The target is a kinase from Bacillaceae: MKYPLIRQRRISFSSLRDHNLIGSGKDGQVYHLKNGKCIKIYYNEATQQKELQALKLGQSSSVIPRIYEAGYNYIILEYIESISLARYIKRTNSLPFSLVKEIILLLDELQRVGFTRWDAEVRHILITKDGHLKVIDLKRALTSDTKVPTKLFQGLEKLGVLDLFFKHLRDLRPDLHLKWSSYQ

The starting design is a 72-residue minibinder: METPLEKSDRLTDEFMDKDAPSGMEFNAEPPSPKIREYEDALDELFKKMDGGENVDEPLRHLQEVHDKYVNQ

Predicted starting complex, target first:
């Protein structure tokens, strides 16, 4: 694993305006870069520091995007060609057993690398071309202690697949099915 | 006492729509003109910070852009 390049500088929002916009939100913007990379630029630097801390912590896991570089207001990451879990479920109206297995592996990996808040939302779980998962938007990964992944369950419920998730979970992980049964 | 960066972060938290998506979602909708104006103010502030220059004027301008939209 190579260490990311840490810089003591900022990048301007205007310098990115000719790049392809991947996403935006209240925290900042994500732009495509060449060579399989993207850049997240942040309006609030405290938020950048929270996300950078989580990204660094998780670099040993394949579910966490690779860091290439970071400054005070930006992080350069691997660009993940993907469809979100939320969009996949909306398109297919399905949640196959193999995908539930991948979701559980992702949650286990988040806990293993030390995330105390491992409750990933369906819009932030990305399905890569090879069918494996990655997670984005990590600013809250260390801000609380997850007991039950209620945000995940709420998203699956809104998409109409929560019962199917628990059906597959029972076969895959009976211990977790029992542990989380009170939500159902 | 609030540092210039702490003030910038506080103004930014107040400026951004608390009901907007919290993460950087995969949508390609460009920032609004008001967001673009705020970005320009942030760019000038950050340039002065990195240059070790006086930040009073760009910080005042950031406050002005904030007040233009937050205190309607």
């Amino acid at each position: 694993m190579k260490y990311p390049l840490i810089r003591q500088r900022r990048i301007s929002f205007s310098s990115l305006r000719d790049h392809n916009l991947i996403g935006s939100g209240k925290d900042g913007q994500v732009y495509h870069l060449k060579n399989g990379k993207c850049i997240k630029i942040y309006y609030n630097e405290a938020t950048q520091q929270k996300e950078l801390q989580a990204l660094k912590l998780g670099q040993s896991s394949s579910v966490i995007p690779r860091i290439y570089e970071a400054g005070y207001n930006y992080i350069i990451l691997e660009y993940i060609e993907s469809i979100s879990l939320a969009r996949y479920i909306k398109r297919t109206n399905s949640l196959p057993f193999s995908l539930v297995k991948e979701i559980i592996l992702l949650l286990d990996e988040l806990q293993r690398v030390g995330f105390t808040r491992w409750d990933a939302e369906v819009r932030h779980i990305l399905i890569t071309k090879d069918g494996h998962l990655k997670v984005i938007d990590l600013k809250r990964a260390l801000t609380s202690d997850t007991k039950v992944p209620t945000k995940l369950f709420q998203g699956l419920e809104k998409l109409g697949v929560l019962d199917l998730f628990f059906k597959h979970l029972r076969d895959l992980r009976p211990d977790l099915h029992l542990k989380w049964s009170s939500y159902q | 006492m609030e540092t210039p960066l702490e003030k910038s972060d506080r103004l930014t938290d107040e400026f951004m729509d608390k009901d907007a998506p919290s993460g950087m979602e995969f949508n390609a909708e460009p920032p609004s003109p008001k967001i673009r104006e705020y970005e320009d103010a942030l760019d000038e502030l950050f340039k002065k910070m990195d240059g070790g220059e006086n930040v009073d004027e760009p910080l005042r301008h950031l406050q002005e852009v904030h007040d233009k939209y937050v205190n309607q």

The binder meets the kinase with two helices and the loop between them. Its first helix lies against target residues Tyr43 to Ala46. The loop runs along the kinase's strand and turn from Ile22 to Val30 and reaches toward Arg123. The second helix covers a positively charged stretch of the target that includes Arg9, Arg10 and Arg17, with Phe13 in its midst.

All the structures and binding outcomes here are computed; none has been measured. Each mutant is built from, and compared with, the working design, meaning the best one so far.

We begin with E29D, which shortens a binder loop residue whose backbone hydrogen-bonds to target Ser24. The modelled interaction gets much weaker, and no reliable pose emerges. Aspartate has the same charge and backbone atoms, so the original contact does not explain the loss.

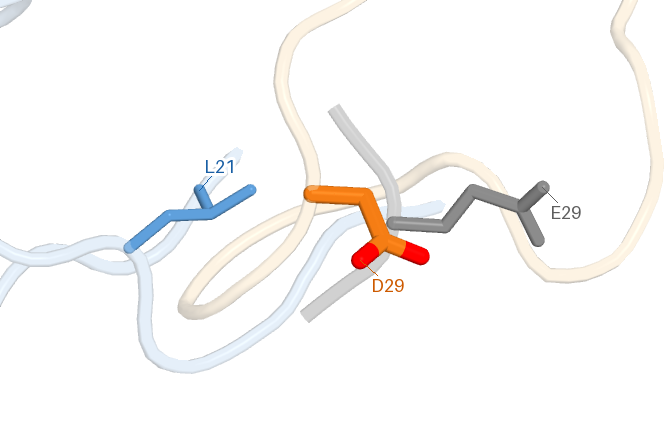
E29D overlaid on the working design's pose near Leu21, with the old side chain gray, the new one orange and target residues blue. Each close-up shows one of several predicted models, with close polar atoms joined by dashes; the description keeps to bonds found in a majority of the models.

D9G/M24Q/F26Y/M49R touches all three binder segments. Asp9 hydrogen-bonds to target Asn44 and the backbone of Glu45 and Ala46. Met24 nestles among the kinase's Asp27 to Val30, Lys40 and Tyr42, while Phe26 rests on its Ile22, Leu126 and Ile136, and Met49 on its Arg10. This mutant is expected to be a weaker binder. Gly9 loses the hydrogen bonds, Gln24 finds no lasting partner, Tyr26 trades target Ile136 for Tyr79 and Ile80, and Arg49 puts a positive charge beside target Arg10. Any of these could contribute.

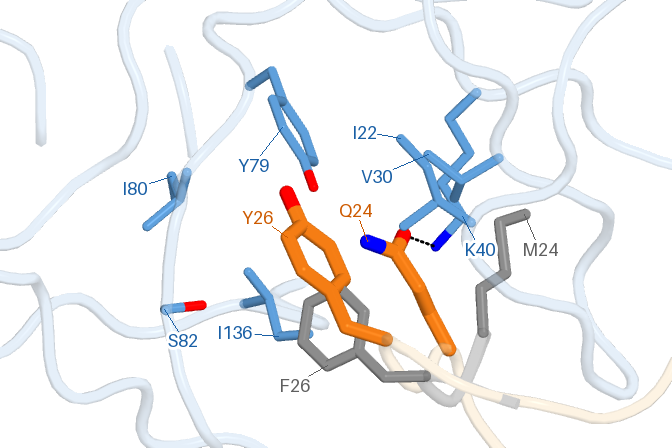
M24Q and F26Y among target residues including Ile22, Val30, Lys40, Tyr79 and Ile136.

D13I replaces a first-helix aspartate that hydrogen-bonds to target Asn44. The modelled interaction weakens sharply, leaving no trustworthy pose. Isoleucine's side chain cannot make that bond, which suggests the spot needs a polar group.

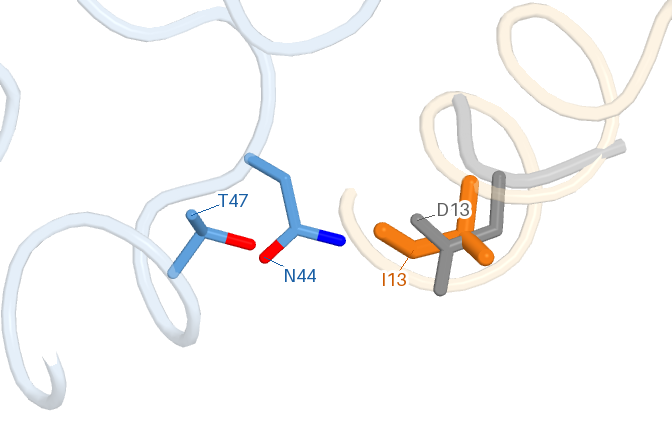
D13I on the working design's pose, beside target Asn44 and Thr47.

In K18N, the outgoing binder lysine only grazes target Lys26. Predicted binding stays about the same. Asn18 has no consistent contact, and although binder Asp17 now pairs with target Lys26, Met16 lets go of it. Position 18 seems too peripheral to matter much.

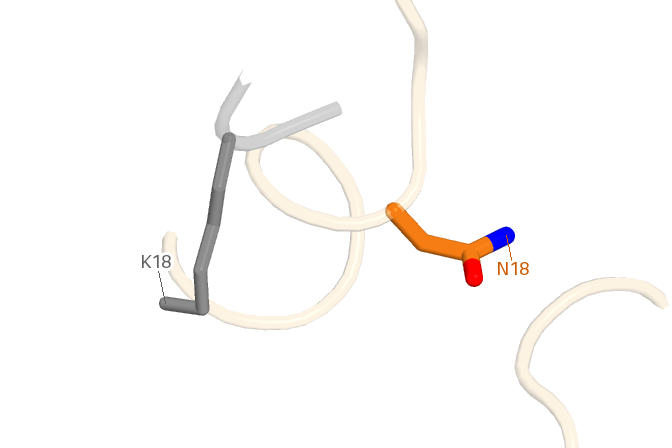
K18N with the old binder overlaid on the new pose and no target residue near enough to draw.

D9W puts tryptophan in place of the binder aspartate that bonds to target Asn44, Glu45 and Ala46. The expected result is a far weaker binder, without a dependable pose. Glu45 and Ala46 begin a helix, where exposed backbone NH groups welcome a small hydrogen-bond acceptor. A bulky indole probably cannot serve as that cap.

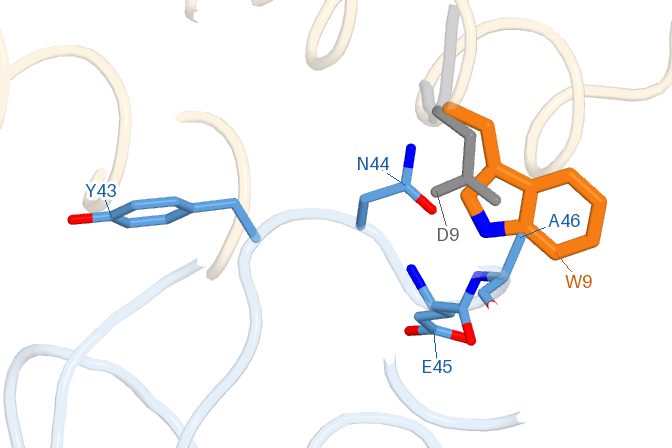
D9W on the working design's pose, next to target Tyr43 through Ala46.

E25D trims a binder loop residue that pairs backbone to backbone with target Ser24 and forms a salt bridge with Arg123. The modelled interaction is essentially unchanged. Asp25 keeps the backbone bond but loses the salt bridge, so that charge pair appears dispensable.

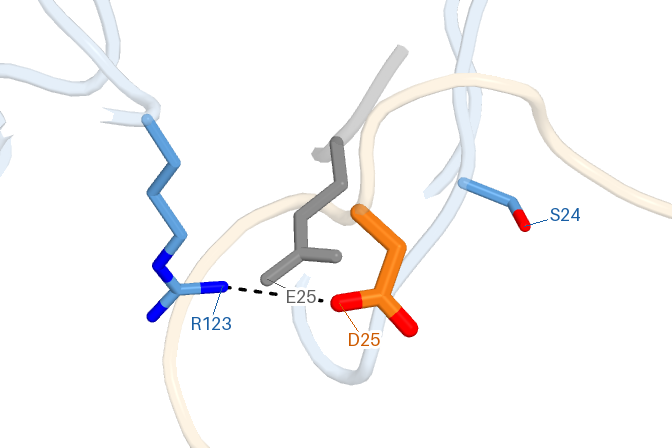
E25D with target Ser24 and Arg123.

S22A/D43R/F46L/D50E combines a loop replacement with three in the second helix. Binder Ser22 has a backbone hydrogen bond with target Lys139. Asp43 bonds to the backbone of target Phe13 and Ser14 and to the Ser14 side chain. Phe46 leans on the kinase's Arg10 and Glu45, and Asp50 forms a salt bridge with that same arginine. The modelled interaction gets far weaker, and the binder has no convincing placement. Reversing the charge at position 43, in such a basic neighbourhood, is a plausible cause, though the replacements cannot be separated.

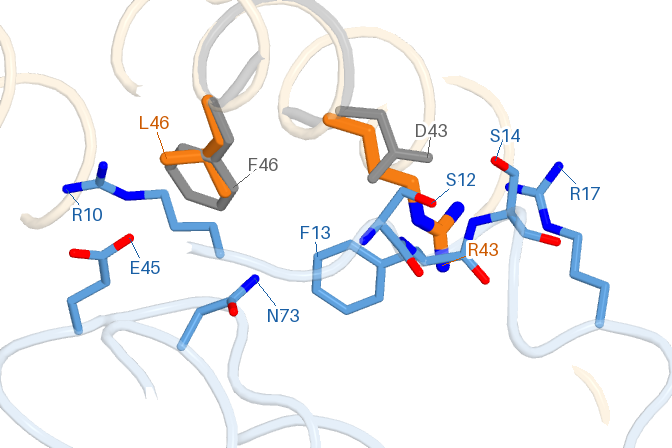
D43R and F46L on the working design's pose, near target Arg10, Phe13, Ser14, Arg17 and Glu45.

D43N swaps the carboxylate that bonds to target Phe13 and Ser14 for an amide of similar size. This is expected to be a much weaker binder, with no reliable pose. Those target residues also start a helix, and the likely lesson is that its partially positive end needs a negative charge as well as a fitting shape.

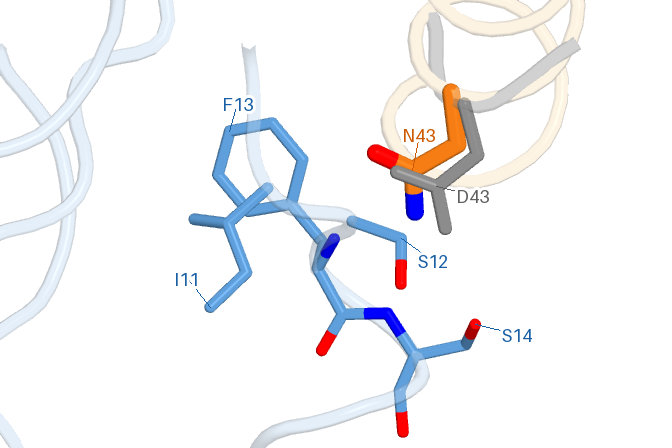
D43N on the working design's pose, facing target Ile11 through Ser14.

D9S/E25S/D43E/D50E alters four binder acids: the helix caps Asp9 and Asp43, plus Glu25 and Asp50, which pair with target Arg123 and Arg10. The modelled interaction weakens greatly and yields no credible pose. Changing the reach of both capping side chains at once may be too much, but no single replacement can be blamed.

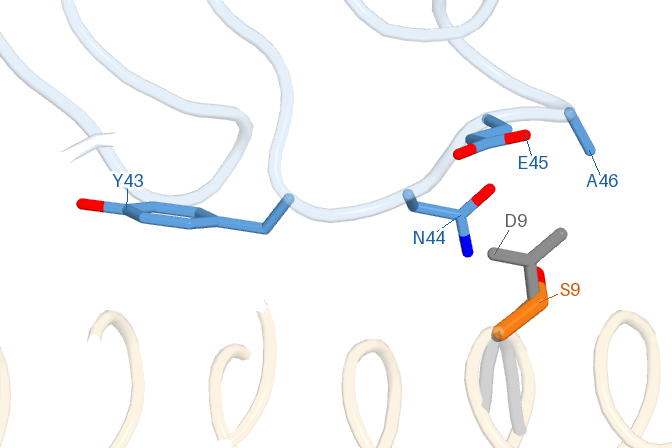
D9S on the working design's pose, alongside target Tyr43 through Ala46.

Next comes L5R/S22Y/M24A/D50W. Binder Leu5 sits against target Glu45, Ser22 bonds to Lys139, Met24 lies in its niche around Val30, and Asp50 holds Arg10. A much weaker binder is expected, and its pose shifts. Arg5 gains a salt bridge to target Glu45 but also approaches Arg10, and Tyr22 settles on target Ser24 and Val30. Ala24 hardly touches the kinase, Trp50 keeps only packing against Arg10, and binder Asp9 loses its hydrogen bonds. The new contacts apparently cannot offset the lost anchors.

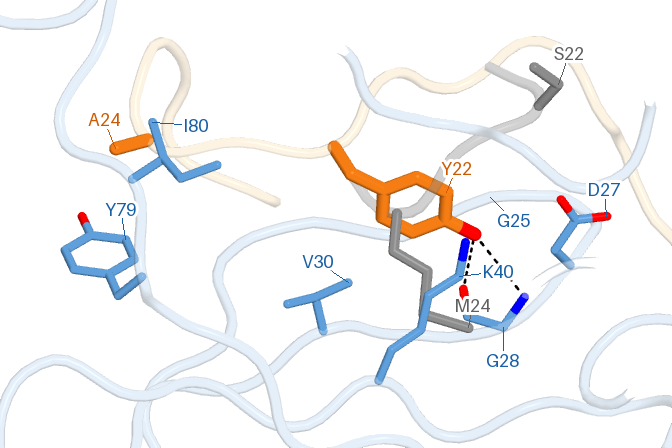
S22Y and M24A with the old binder overlaid on the new pose, near target Gly25, Val30, Lys40 and Tyr79.

D9N/E25D/P30R/I35V changes the binder's Asp9 cap, its Glu25 beside target Ser24, a proline that brushes target Leu21 and an isoleucine resting on target Tyr43. Predicted binding holds roughly level. Asn9 still bonds to the backbone of target Glu45, and Asp25 keeps its backbone pairing. Arg30 reaches the backbone of the kinase's Arg17 and His19, while Val35 nearly loses Tyr43. Gains and losses may cancel, but position 9 can evidently do without a charge in this combination.

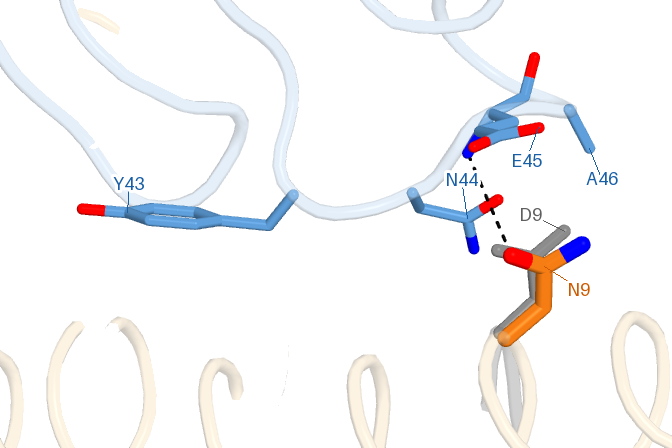
D9N with target Tyr43, Asn44, Glu45 and Ala46.

D13T/G23Y/M24E/I35G replaces the binder's partner for target Asn44, a glycine skimming target Ser24 and Gly25, the methionine by Val30 and the isoleucine on Tyr43. The modelled interaction gets drastically weaker, with no believable pose. Crowding at position 23, an acid near target Asp27 and a helix-loosening glycine are all possible causes.

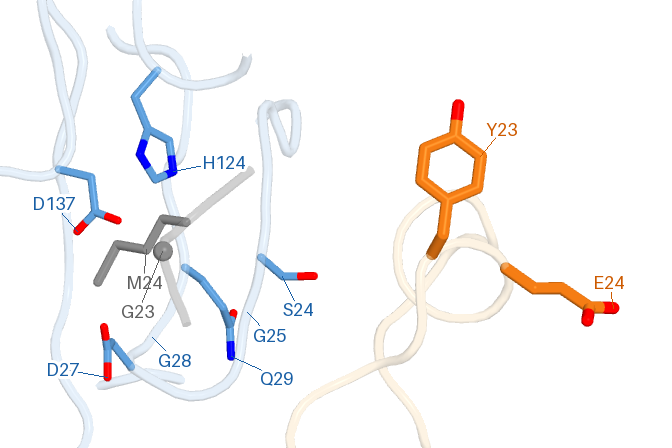
M24E and G23Y on the working design's pose, near target Ser24, Gly25, Asp27 and Asp137.

T12S removes a methyl group from the binder threonine that lies against target Tyr43. This mutant is expected to be a stronger binder. Ser12 keeps the packing and adds a hydrogen bond to the Tyr43 backbone, perhaps because the unbranched side chain can aim its hydroxyl more freely. Elsewhere, binder Asp17 and Ala20 engage target Lys26, and Ser22 bonds to Arg123. T12S is carried into the working design.

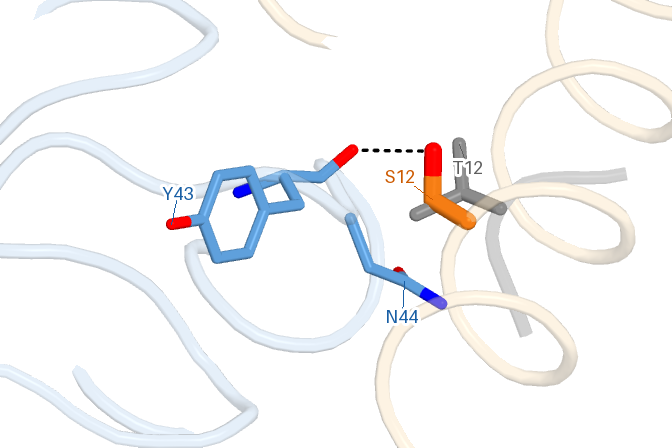
T12S beside target Tyr43 and Asn44.

D13N/E25N/D43E/M49V revisits the binder residues that contact target Asn44, Ser24, the Phe13 and Ser14 pair, and Arg10, respectively. The modelled interaction gets weaker. Asn13 keeps its hydrogen bond and Glu43 still caps the target helix, consistent with a need for polarity at one spot and negative charge at the other. However, Asn25 loses the backbone pairing, Val49 scarcely reaches Arg10, and binder Phe26 and Asn27 release target Ile22. A looser loop may account for the decline.

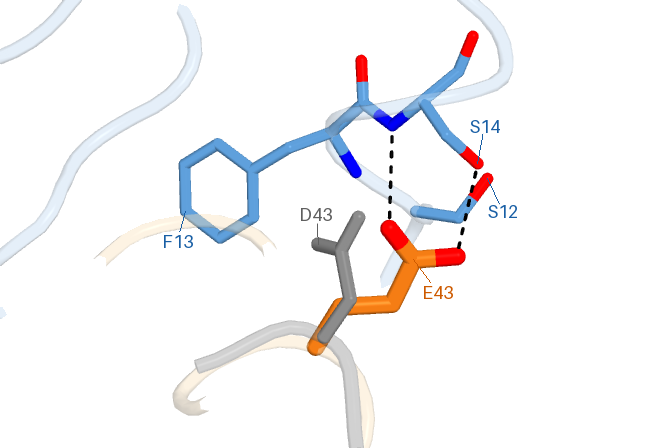
D43E with target Ser12, Phe13 and Ser14.

In M16G/E29L/R36E/F46L, the departing Met16 touches target Lys26 and Tyr43, and Glu29 now only brushes target Leu21 and Ser24. Binder Arg36 lies against target Arg17 despite their like charges, and Phe46 covers Arg10 and Glu45. The mutant is expected to be a far weaker binder and has no dependable pose. Whatever an acid near Arg17 might offer, lost packing at positions 16 and 46 or the change at 29 could outweigh it.

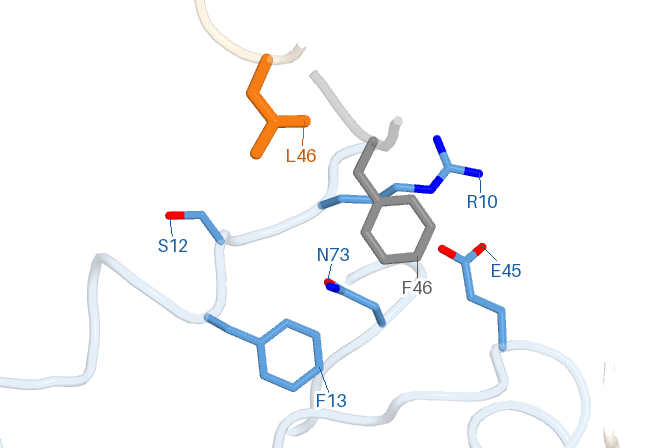
F46L on the working design's pose, among target Arg10, Phe13, Glu45 and Asn73.

D19H/S22D/K34R/F46Y replaces two binder residues with no regular target contact, Asp19 and Lys34, along with Ser22, whose backbone bonds to target Arg123, and Phe46, which sits on Arg10 and Glu45. The modelled interaction gets stronger. Asp22 keeps the backbone bond and adds a salt bridge to target Lys26, while Tyr46 extends the ring's packing to target Asn73. His19 and Arg34 stay clear of the kinase. The new contacts are the likeliest explanation, though neither is tested alone. All four replacements join T12S in the working design.

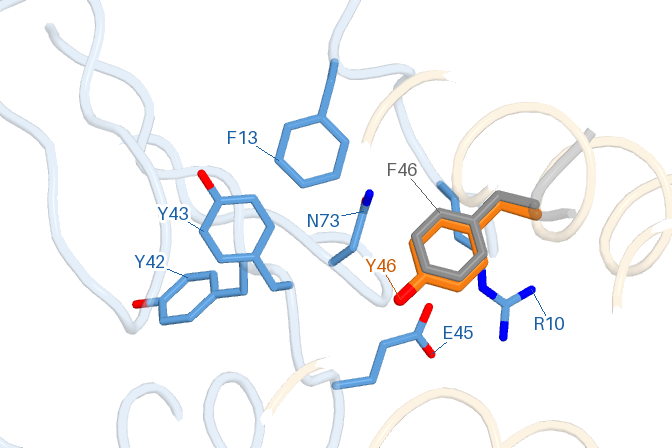
F46Y surrounded by target Arg10, Phe13, Tyr43, Glu45 and Asn73.

P21K/E39L/D43Q/D50M changes the binder proline that pairs with the backbone of target Lys26, plus three second-helix acids. Glu39 bonds to target Arg17 and Gln29, Asp43 caps the helix at Phe13, and Asp50 pairs with Arg10. A much weaker binder is expected, with no credible pose. Stripping so much negative charge from opposite a basic surface is the probable reason.

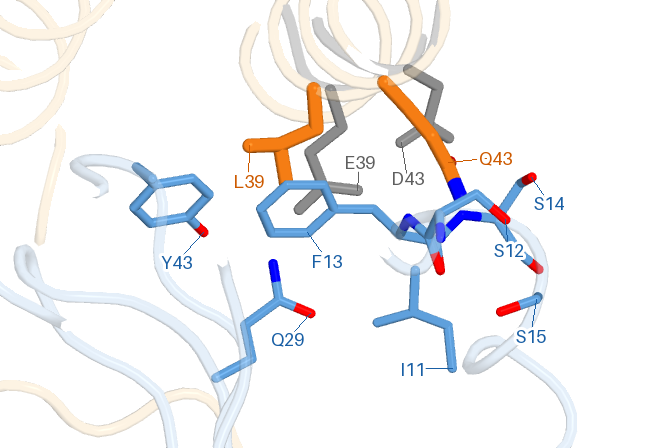
D43Q and E39L on the working design's pose, near target Phe13, Ser14, Gln29 and Tyr43.

G23A/E25Q/N27P/M49L mostly concerns the binder loop. Gly23 lightly touches the target around Gly25, Glu25 and Asn27 pair with the backbone of target Ser24 and Ile22, and Met49 rests on Arg10. The modelled interaction barely changes. Ala23 fits, and Gln25 and Leu49 preserve the old contacts. Pro27 loses its backbone bond, as does binder Asp22, but fresh packing by Phe26 on target Gly23 and Ala28 on target Leu21 may compensate. The working design stays as it is.

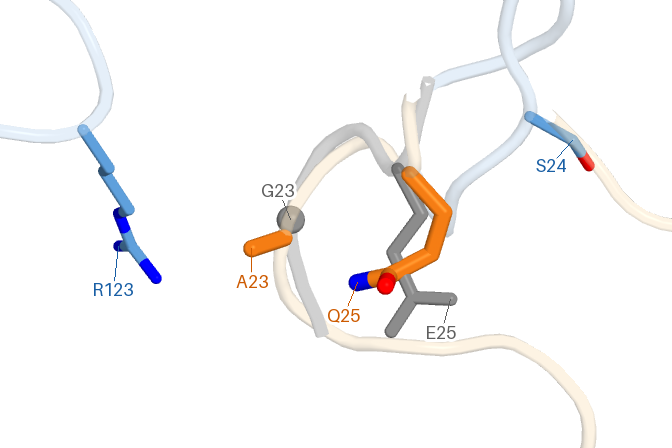
E25Q and G23A near target Ser24 and Arg123.

The best design overall carries T12S/D19H/S22D/K34R/F46Y and is expected to be a much stronger binder than the starting one, with a confidently modelled interface: METPLEKSDRLSDEFMDKHAPDGMEFNAEPPSPRIREYEDALDELYKKMDGGENVDEPLRHLQEVHDKYVNQ

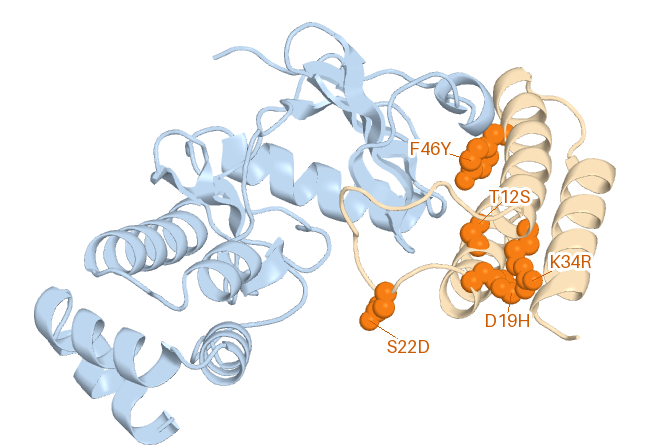
The whole final complex, with the target pale blue, the binder pale orange and the side chains that differ from the start as orange spheres.

For this kinase, the predictions favor small polar groups that satisfy exposed backbone, and acids opposite basic residues. On the binder's first helix, that means Asp9 (or perhaps asparagine) capping the target helix at Glu45, serine at 12 for the Tyr43 backbone, and Asp13 bonding to Asn44. On the second, it means a carboxylate at 43, preferably aspartate, with Glu39 and Asp40 facing target Arg17, Asp50 facing Arg10, and an aromatic ring at 46, tyrosine in the best design.

In the binder loop, the favored pattern is backbone pairing through positions 21, 25 and 27, an acid at 22 for target Lys26, a small residue at 23, and hydrophobic Met24 and Phe26. Glutamate is best kept at 29, for reasons that remain unclear, while 18 and 25 allow some variation. The things to avoid are large hydrophobic side chains at 9 and 13, any loss of negative charge at 43 and, more tentatively, new positive charges near target Arg10.